Student: A phenylalanine lies amid the strands of this site, with aliphatic and charged side chains around it. The target is a bacterial PilZ domain-containing protein, and the design is a 63-residue minibinder.

Target: MMDSGAGNSAGSDRKGKADRQFHRDYVVLRAIMSINEETPVSCGLMDISVGGAKCKMDFGEPKEKDKILLFVEAIGFRGKGSVIRTYYTPTGLEVAIKFDELQKDIPGKMLQYKIRSHESKLWKKQRR

Starting binder: SEDEYDRTFRRLLREGLRVAKEPGLSRDEKEAKFQEILEGAGGDYELAELVAFFMFSYLDLLD

Folding the sequences together gives this model.
């Protein structure tokens, strides 16, 4: 989980502490990750926000403080970050990445992706 | 197969990274070599798009 810590709340406009300061968009998209400038590997993007991302690793074992380059073609995203947490789960290794700089264009990129995906489903359903 | 697809994908990414990091090449020279690397996708447009996105974005990100 990215940005662990105790949450605080402001009602419906909740601003979490370190672990929930930014809205997360939960997706499963193919990504490419370079760990410490080594040959990149394929991985899965599980969620992404302006401050970070969580990825599911098939190959490679990123460790806390490793430098990460993350590429997600489906949304046109590329960014630098570092590993802030790792979790070994029953389905494999998950890593939380904090971006070096806030990625302010992510909400728009994710919205556009969700709209395209939703519209594609509606068009197919209507065209039976 | 998936094993062959994965081996090709990793090979193209490795080649792309090497070219991107090669000292003394201009952006134009690197991009020309990227086009040669993309031929290794063998007509697999999805694979070519993923590898291309990585290679060109890498240059943009660490320029």
């Amino acid at each position: 989980m990215m940005d662990s810590g105790a949450g605080n709340s402001a009602g419906s406009d909740r601003k979490g502490k370190a672990d929930r300061q930014f809205h997360r968009d939960y997706v499963v998209l193919r990504a490419i990750m370079s760990i410490n400038e080594e040959t990149p590997v394929s991985c899965g993007l599980m969620d992404i926000s302006v401050g970070g991302a969580k990825c599911k690793m098939d190959f490679g074992e990123p460790k806390e403080k490793d430098k990460i380059l993350l590429f997600v073609e489906a949304i046109g995203f590329r960014g630098k970050g570092s590993v802030i947490r790792t979790y070994y789960t029953p389905t494999g290794l998950e890593v939380a990445i904090k971006f070096d700089e806030l990625q302010k264009d992510i909400p728009g990129k994710m919205l556009q992706y969700k709209i395209r995906s939703h519209e594609s489903k509606l068009w197919k359903k209507q065209r039976r | 197969s998936e094993d062959e697809y994965d081996r090709t994908f990793r090979r193209l990414l490795r080649e792309g990274l090497r070219v991107a990091k090669e000292p003394g090449l201009s952006r134009d020279e690197k991009e020309a070599k990227f086009q040669e690397i993309l031929e290794g996708a063998g007509g697999d447009y999805e694979l070519a798009e993923l590898v291309a996105f990585f290679m060109f974005s890498y240059l943009d990100l660490l320029d």

How does the binder meet that ring?

Tutor: The ring is the target's F71, and the binder's third helix covers it with F53, F54, S57, Y58 and L61. The first helix lies against target I32, T39 and P40. Every structure and outcome here comes from prediction, with no binding measured. Each step mutates the current lead, initially the starting binder.

Student: Assess whether Y58F with L61A damages binding.

Tutor: It does; predicted binding suffers badly. Binder Y58 and L61 both rest on target L69 and F71, with L61 also reaching G79 and K80. The variant gives up a hydroxyl and most of a leucine, and has no reliable pose. Either mutation could be responsible.

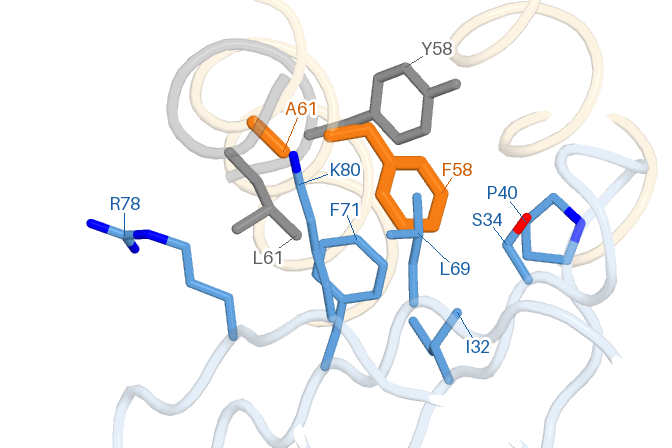
Y58F and L61A overlaid on the earlier pose near target L69, F71 and K80, with old side chains gray, new ones orange and target residues blue. The close-ups each come from a single predicted structure, whose polar contacts are dashed; the text goes by what most predictions agree on, which may be fewer bonds.

Student: True or false: F53A with Y58F would favor binding.

Tutor: False; the pair is predicted to disfavor it strongly. The binder's F53 ring spreads over target F71, V72, E73, G76 and F77, a surface alanine could hardly cover. No dependable pose emerges, though Y58F may share the blame.

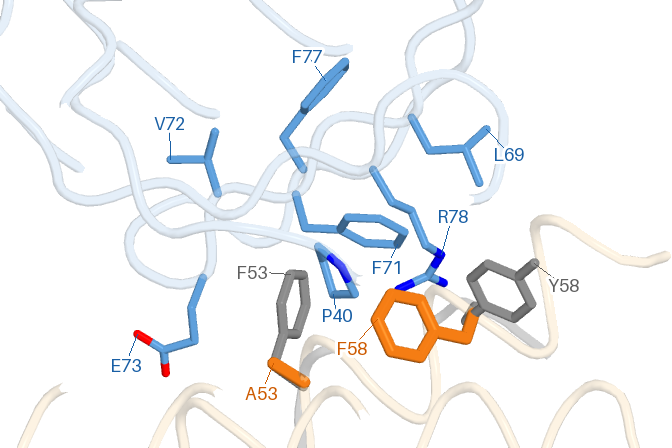
F53A and Y58F overlaid on the earlier pose, with target L69, F71, V72, E73 and F77.

Student: Where does F53G alone stand relative to the current lead?

Tutor: Far behind in the predictions, with its placement uncertain. This isolates position 53. Glycine removes the ring from the target patch beside F71 and also tends to loosen a helix, so both packing and shape may suffer.

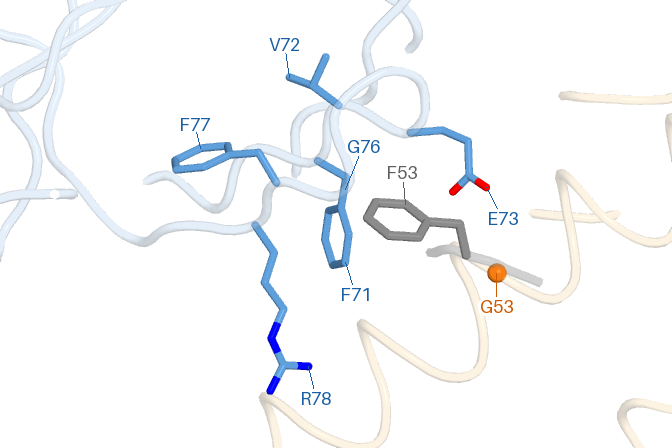
F53G beside target F71, V72, E73, G76 and F77.

Student: Classify L50W as affinity-enhancing, affinity-reducing or neutral.

Tutor: Affinity-reducing, as modelled. Binder L50 lies against target R30 and E73, whose side chains offer carbon stems and charged tips. Tryptophan's double ring may be too bulky there, but without a trustworthy pose that remains an inference.

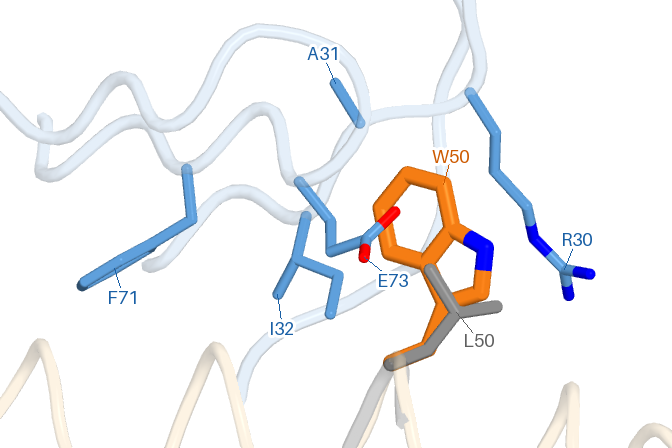
L50W overlaid on the earlier pose, near target R30, I32 and E73.

Student: Would F53M with D60S help or hurt?

Tutor: Hurt, and heavily, the model says. Methionine stays hydrophobic but lacks the flat face that binder F53 lays beside target F71. Serine cannot keep binder D60's salt bridge to target R78. The variant finds no clear pose, and the two costs cannot be separated.

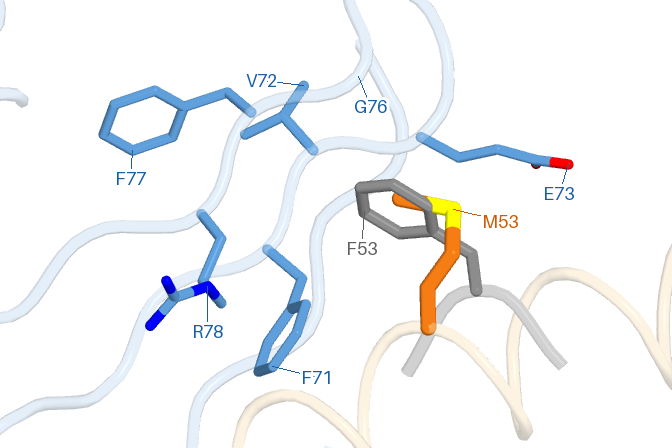
F53M with target F71, V72, E73 and F77.

Student: Does K21E reduce affinity?

Tutor: Yes, predicted affinity falls. Binder K21 forms a salt bridge with target E37 and a hydrogen bond to its backbone. Glutamate can supply neither and would bring like charges together, which plausibly explains why the pose becomes uncertain.

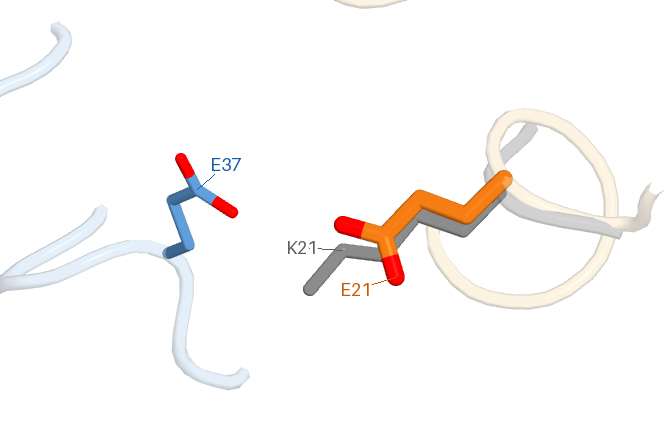
K21E overlaid on the earlier pose, beside target E37.

Student: Assess whether R10E with F53H damages binding.

Tutor: It does; computed binding suffers severely, and no firm pose remains. Binder R10 only grazes target T39, V41 and F59. Histidine keeps a ring at 53, but a smaller, more polar one that probably suits target F71 and V72 less. The charge reversal could contribute too.

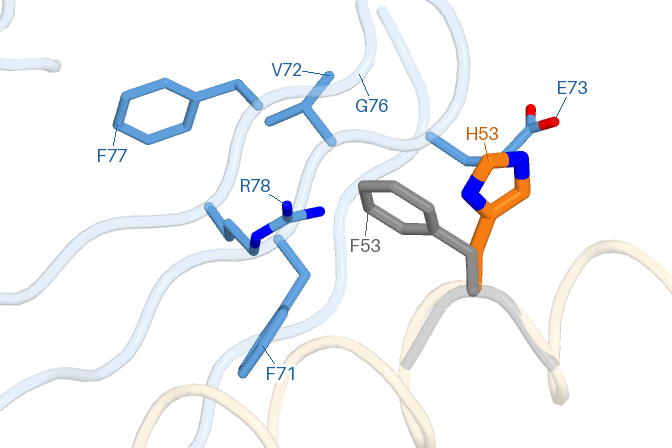
F53H overlaid on the earlier pose, near target F71, V72, E73 and F77.

Student: True or false: Y5V with L50I would favor binding.

Tutor: False; it is expected to disfavor binding. Valine cannot make binder Y5's hydrogen bond to target R30, and isoleucine branches closer to the backbone than the leucine lying on R30 and E73. Both mutations affect the same corner, and no convincing pose distinguishes their effects.

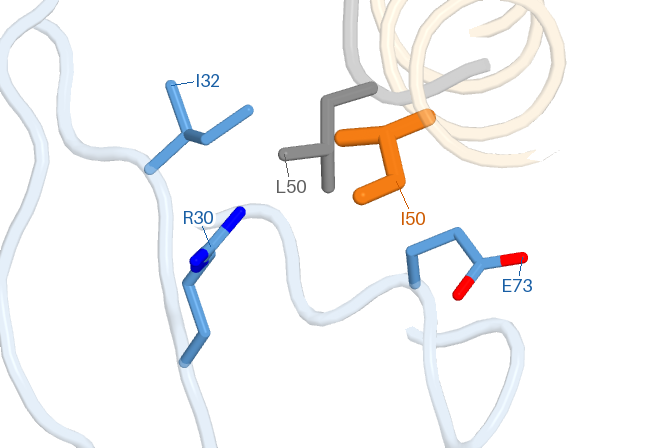
L50I with target R30, I32 and E73.

Student: Where does L17V with L61S stand?

Tutor: Behind the current lead in predicted binding, without a settled pose. Binder L17 only brushes the target loop from E37 to P40, whereas L61 packs against target L69 and F71. A small polar serine on that hydrophobic patch is the likelier culprit, though this pair cannot prove it.

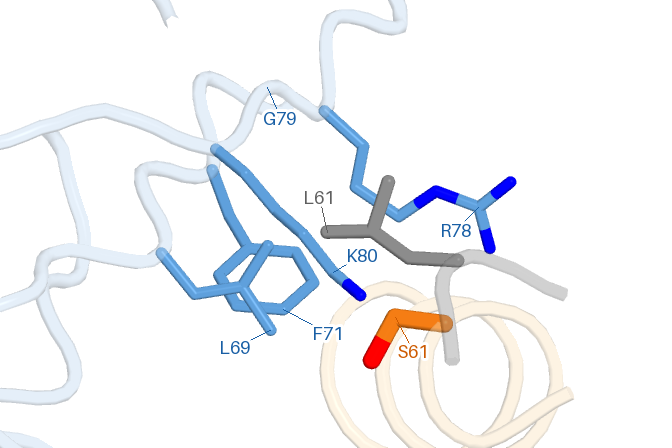
L61S with target L69, F71, G79 and K80.

Student: How would you classify L17F with K21Y?

Tutor: Strongly affinity-reducing, by prediction. Two large rings now have to fit by the target's E37 to P40 loop, and the binder loses the positive charge that pairs with E37. Crowding or the lost salt bridge could explain it; the pose is too uncertain to tell.

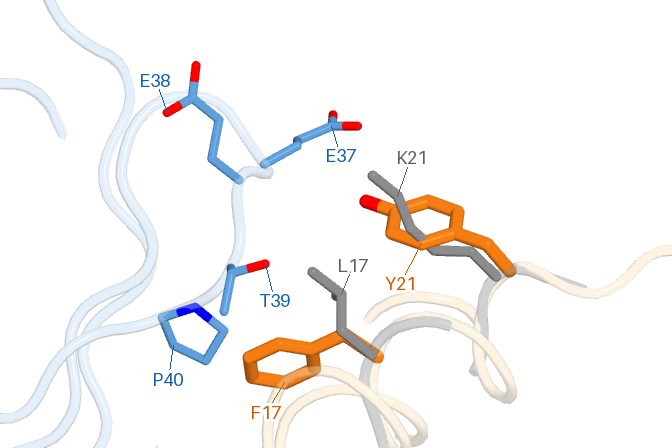
L17F and K21Y overlaid on the earlier pose, along target E37, E38, T39 and P40.

Student: Would F54L help or hurt?

Tutor: It is predicted to hurt a great deal. Binder F54 spans target I32, P40 and F71, linking loop and strands. With leucine the binder has no reliable placement, suggesting that hydrophobicity is not enough without the ring's size and shape.

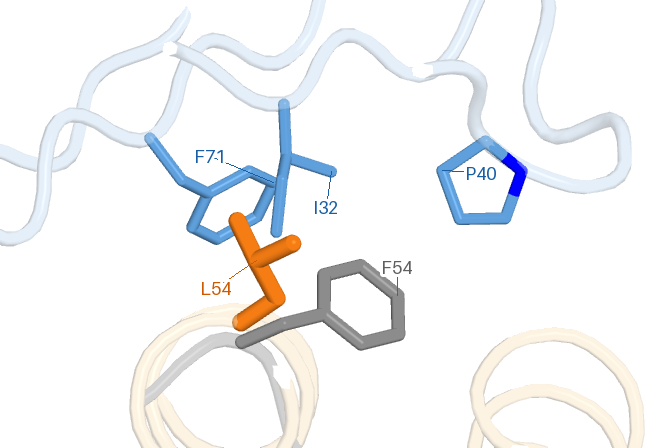
F54L overlaid on the earlier pose, among target I32, P40 and F71.

Student: Does L50Y reduce affinity?

Tutor: No, predicted affinity rises greatly, and this becomes the current lead. Tyrosine keeps leucine's contacts with target R30 and E73 and adds target I32. Elsewhere, binder E49 no longer sits near the like-charged E73, and binder F9 leaves target S42. A single ring with a polar tip may suit this partly charged surface, reaching further than leucine without tryptophan's bulk.

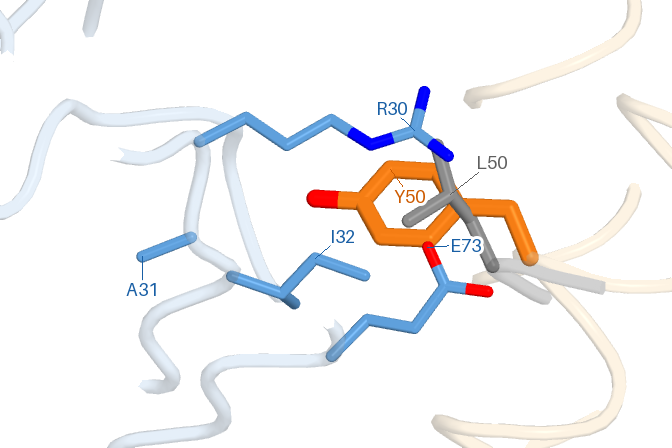
L50Y with target R30, A31, I32 and E73.

Student: Assess whether L61V damages binding.

Tutor: It does; modelled binding suffers greatly. Valine still meets target L69, F71, R78 and K80 but loses G79, while binder K21 gains a salt bridge to target E37. These shifts hardly explain so large a drop. Leucine's reach may matter, and valine is also less comfortable in a helix.

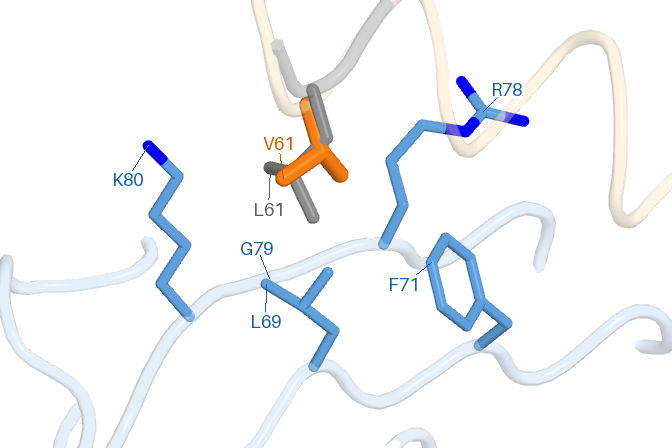
L61V with target L69, F71, R78, G79 and K80.

Student: True or false: F54A would favor binding.

Tutor: False; the model strongly disfavors it and gives no dependable pose. A methyl group would leave a gap where the binder's ring meets target I32, P40 and F71. Like leucine, it points to a need for the full ring.

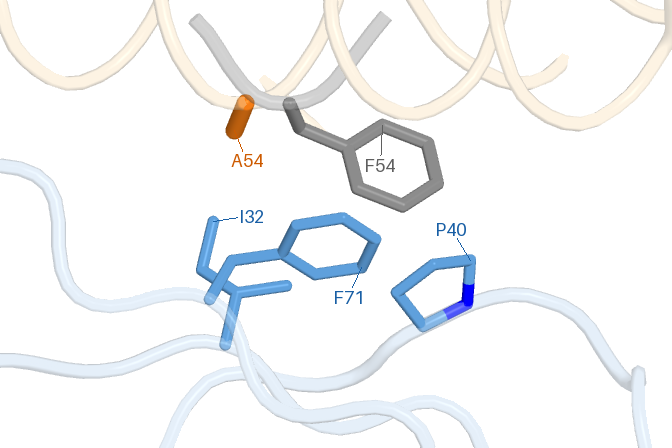
F54A among target I32, P40 and F71.

Student: Where does K21R stand?

Tutor: Far behind the current lead, as computed. In that design binder K21 donates a hydrogen bond to the backbone of target E37. Arginine keeps the charge, yet the pose becomes doubtful. Its broader, flat tip may fit the loop poorly, so charge alone seems insufficient.

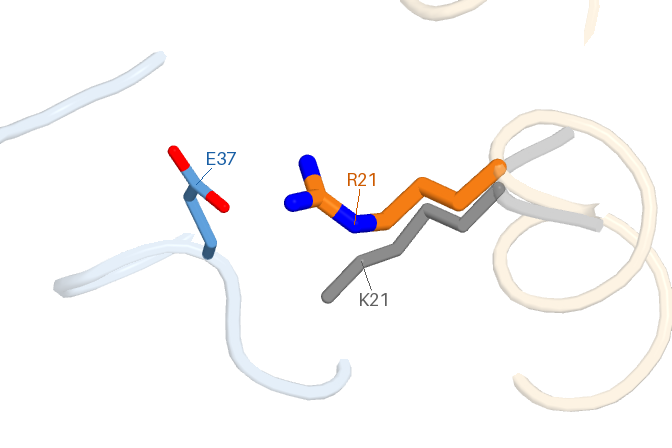
K21R overlaid on the earlier pose, beside target E37.

Student: Classify D3R with L17V.

Tutor: Affinity-enhancing in the predictions, so both mutations join L50Y in the current lead. Binder position 3 has no lasting target contact before or after. V17 settles on target P40, where leucine only skimmed the loop. Binder L13 also gains packing on target I32, and binder L61 a backbone hydrogen bond to target K80. The compact valine may let the helix sit better, but neither mutation can take sole credit. Its earlier pairing with L61S evidently says little about valine itself.

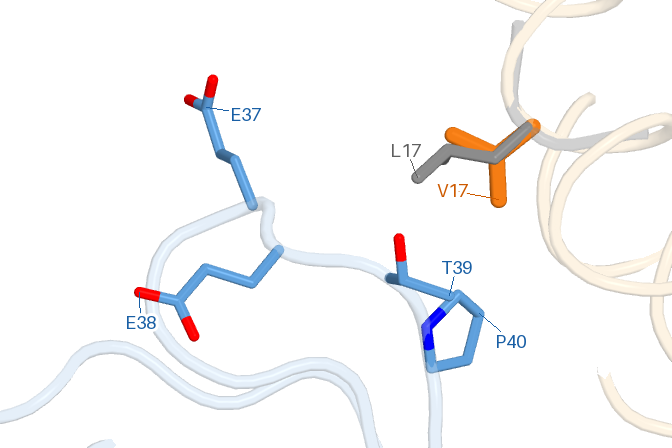
L17V along target E37, E38, T39 and P40.

Student: Would R10A with Y50F help or hurt?

Tutor: Hurt, by a wide predicted margin. Alanine loses binder R10's faint touch on target F59. F50 keeps target R30, I32 and E73 and adds A31. Binder Y5, F9 and F53 gain contacts with target R30, S42 and F77 respectively, while binder L61 loses target G79. The contacts do not account for the decline; the missing hydroxyl is one possibility.

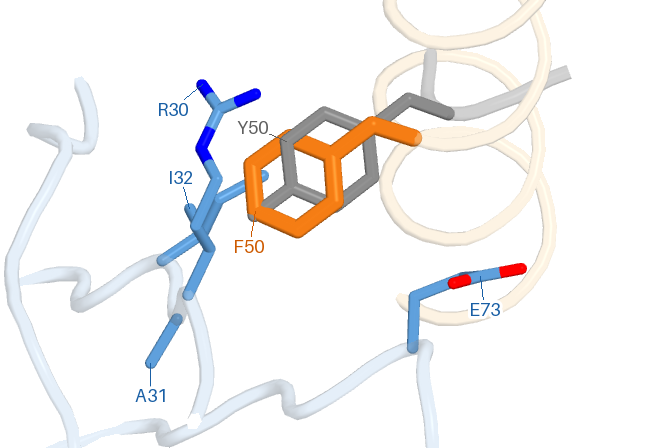
Y50F with target R30, A31, I32 and E73.

Student: Does Y5F with Y58F reduce affinity?

Tutor: Yes, computed affinity drops sharply, with no clear pose left. Binder Y5 only grazes target R30 in the current lead, and Y58 rests on target L69 and F71. Both rings survive, so one or both hydroxyls seem to matter, though the contacts do not show why.

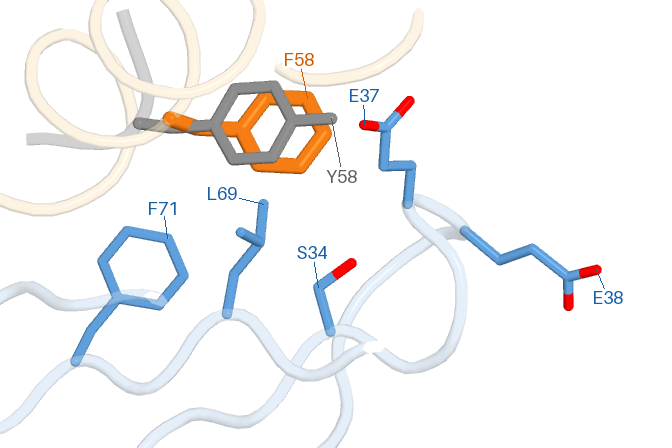
Y58F with target S34, E37, E38, L69 and F71.

Student: Assess whether Y5F with Y50F damages binding.

Tutor: It does; predicted binding suffers greatly. F5 still just brushes target R30, and F50 keeps target R30, I32 and E73. Binder D60 gains a salt bridge to target R78, but binder L61 slips off target L69 and G79. Both Y50F variants fare poorly and lose that G79 contact, hinting that the hydroxyl helps seat the helix, although each carries a second mutation.

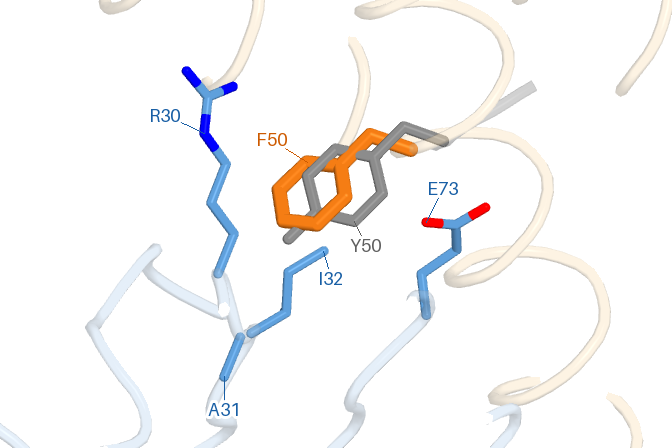
Y50F near target R30, A31, I32 and E73.

Student: Which design comes out best overall?

Tutor: The one carrying D3R, L17V and L50Y. It is predicted to bind far better than the start, with a confidently modelled interface.

Final binder: SEREYDRTFRRLLREGVRVAKEPGLSRDEKEAKFQEILEGAGGDYELAEYVAFFMFSYLDLLD

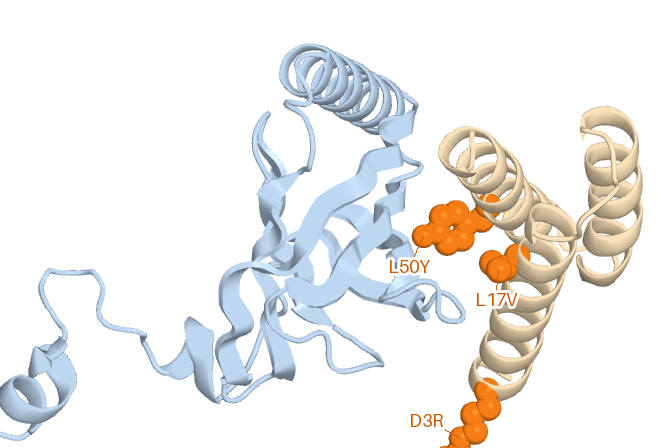
The whole final complex, with the target pale blue, the binder pale orange and the side chains that differ from the start as orange spheres.

Student: What does this target want from a binder?

Tutor: The predictions favor broad hydrophobic cover around target F71: phenylalanine at binder 53 and 54, and leucine at 61 reaching target L69 and G79. They favor tyrosine at binder 50, across target R30, I32 and E73. Tyrosine at 58 is also worth keeping, though it is never changed alone. At the target's loop they favor lysine at binder 21 for E37 and, less certainly, valine at 17 for P40, accompanied by arginine at 3. Binder F9 and L13 on target I32, R14 on target T39 and S57's hydrogen bond to target R78 complete the interface, but are untested.

The predictions argue against shrinking binder 53, 54 or 61, placing tryptophan at 50, or replacing the lysine at 21, even with arginine. They also urge caution with swaps of tyrosine for phenylalanine, since every variant containing one fares much worse.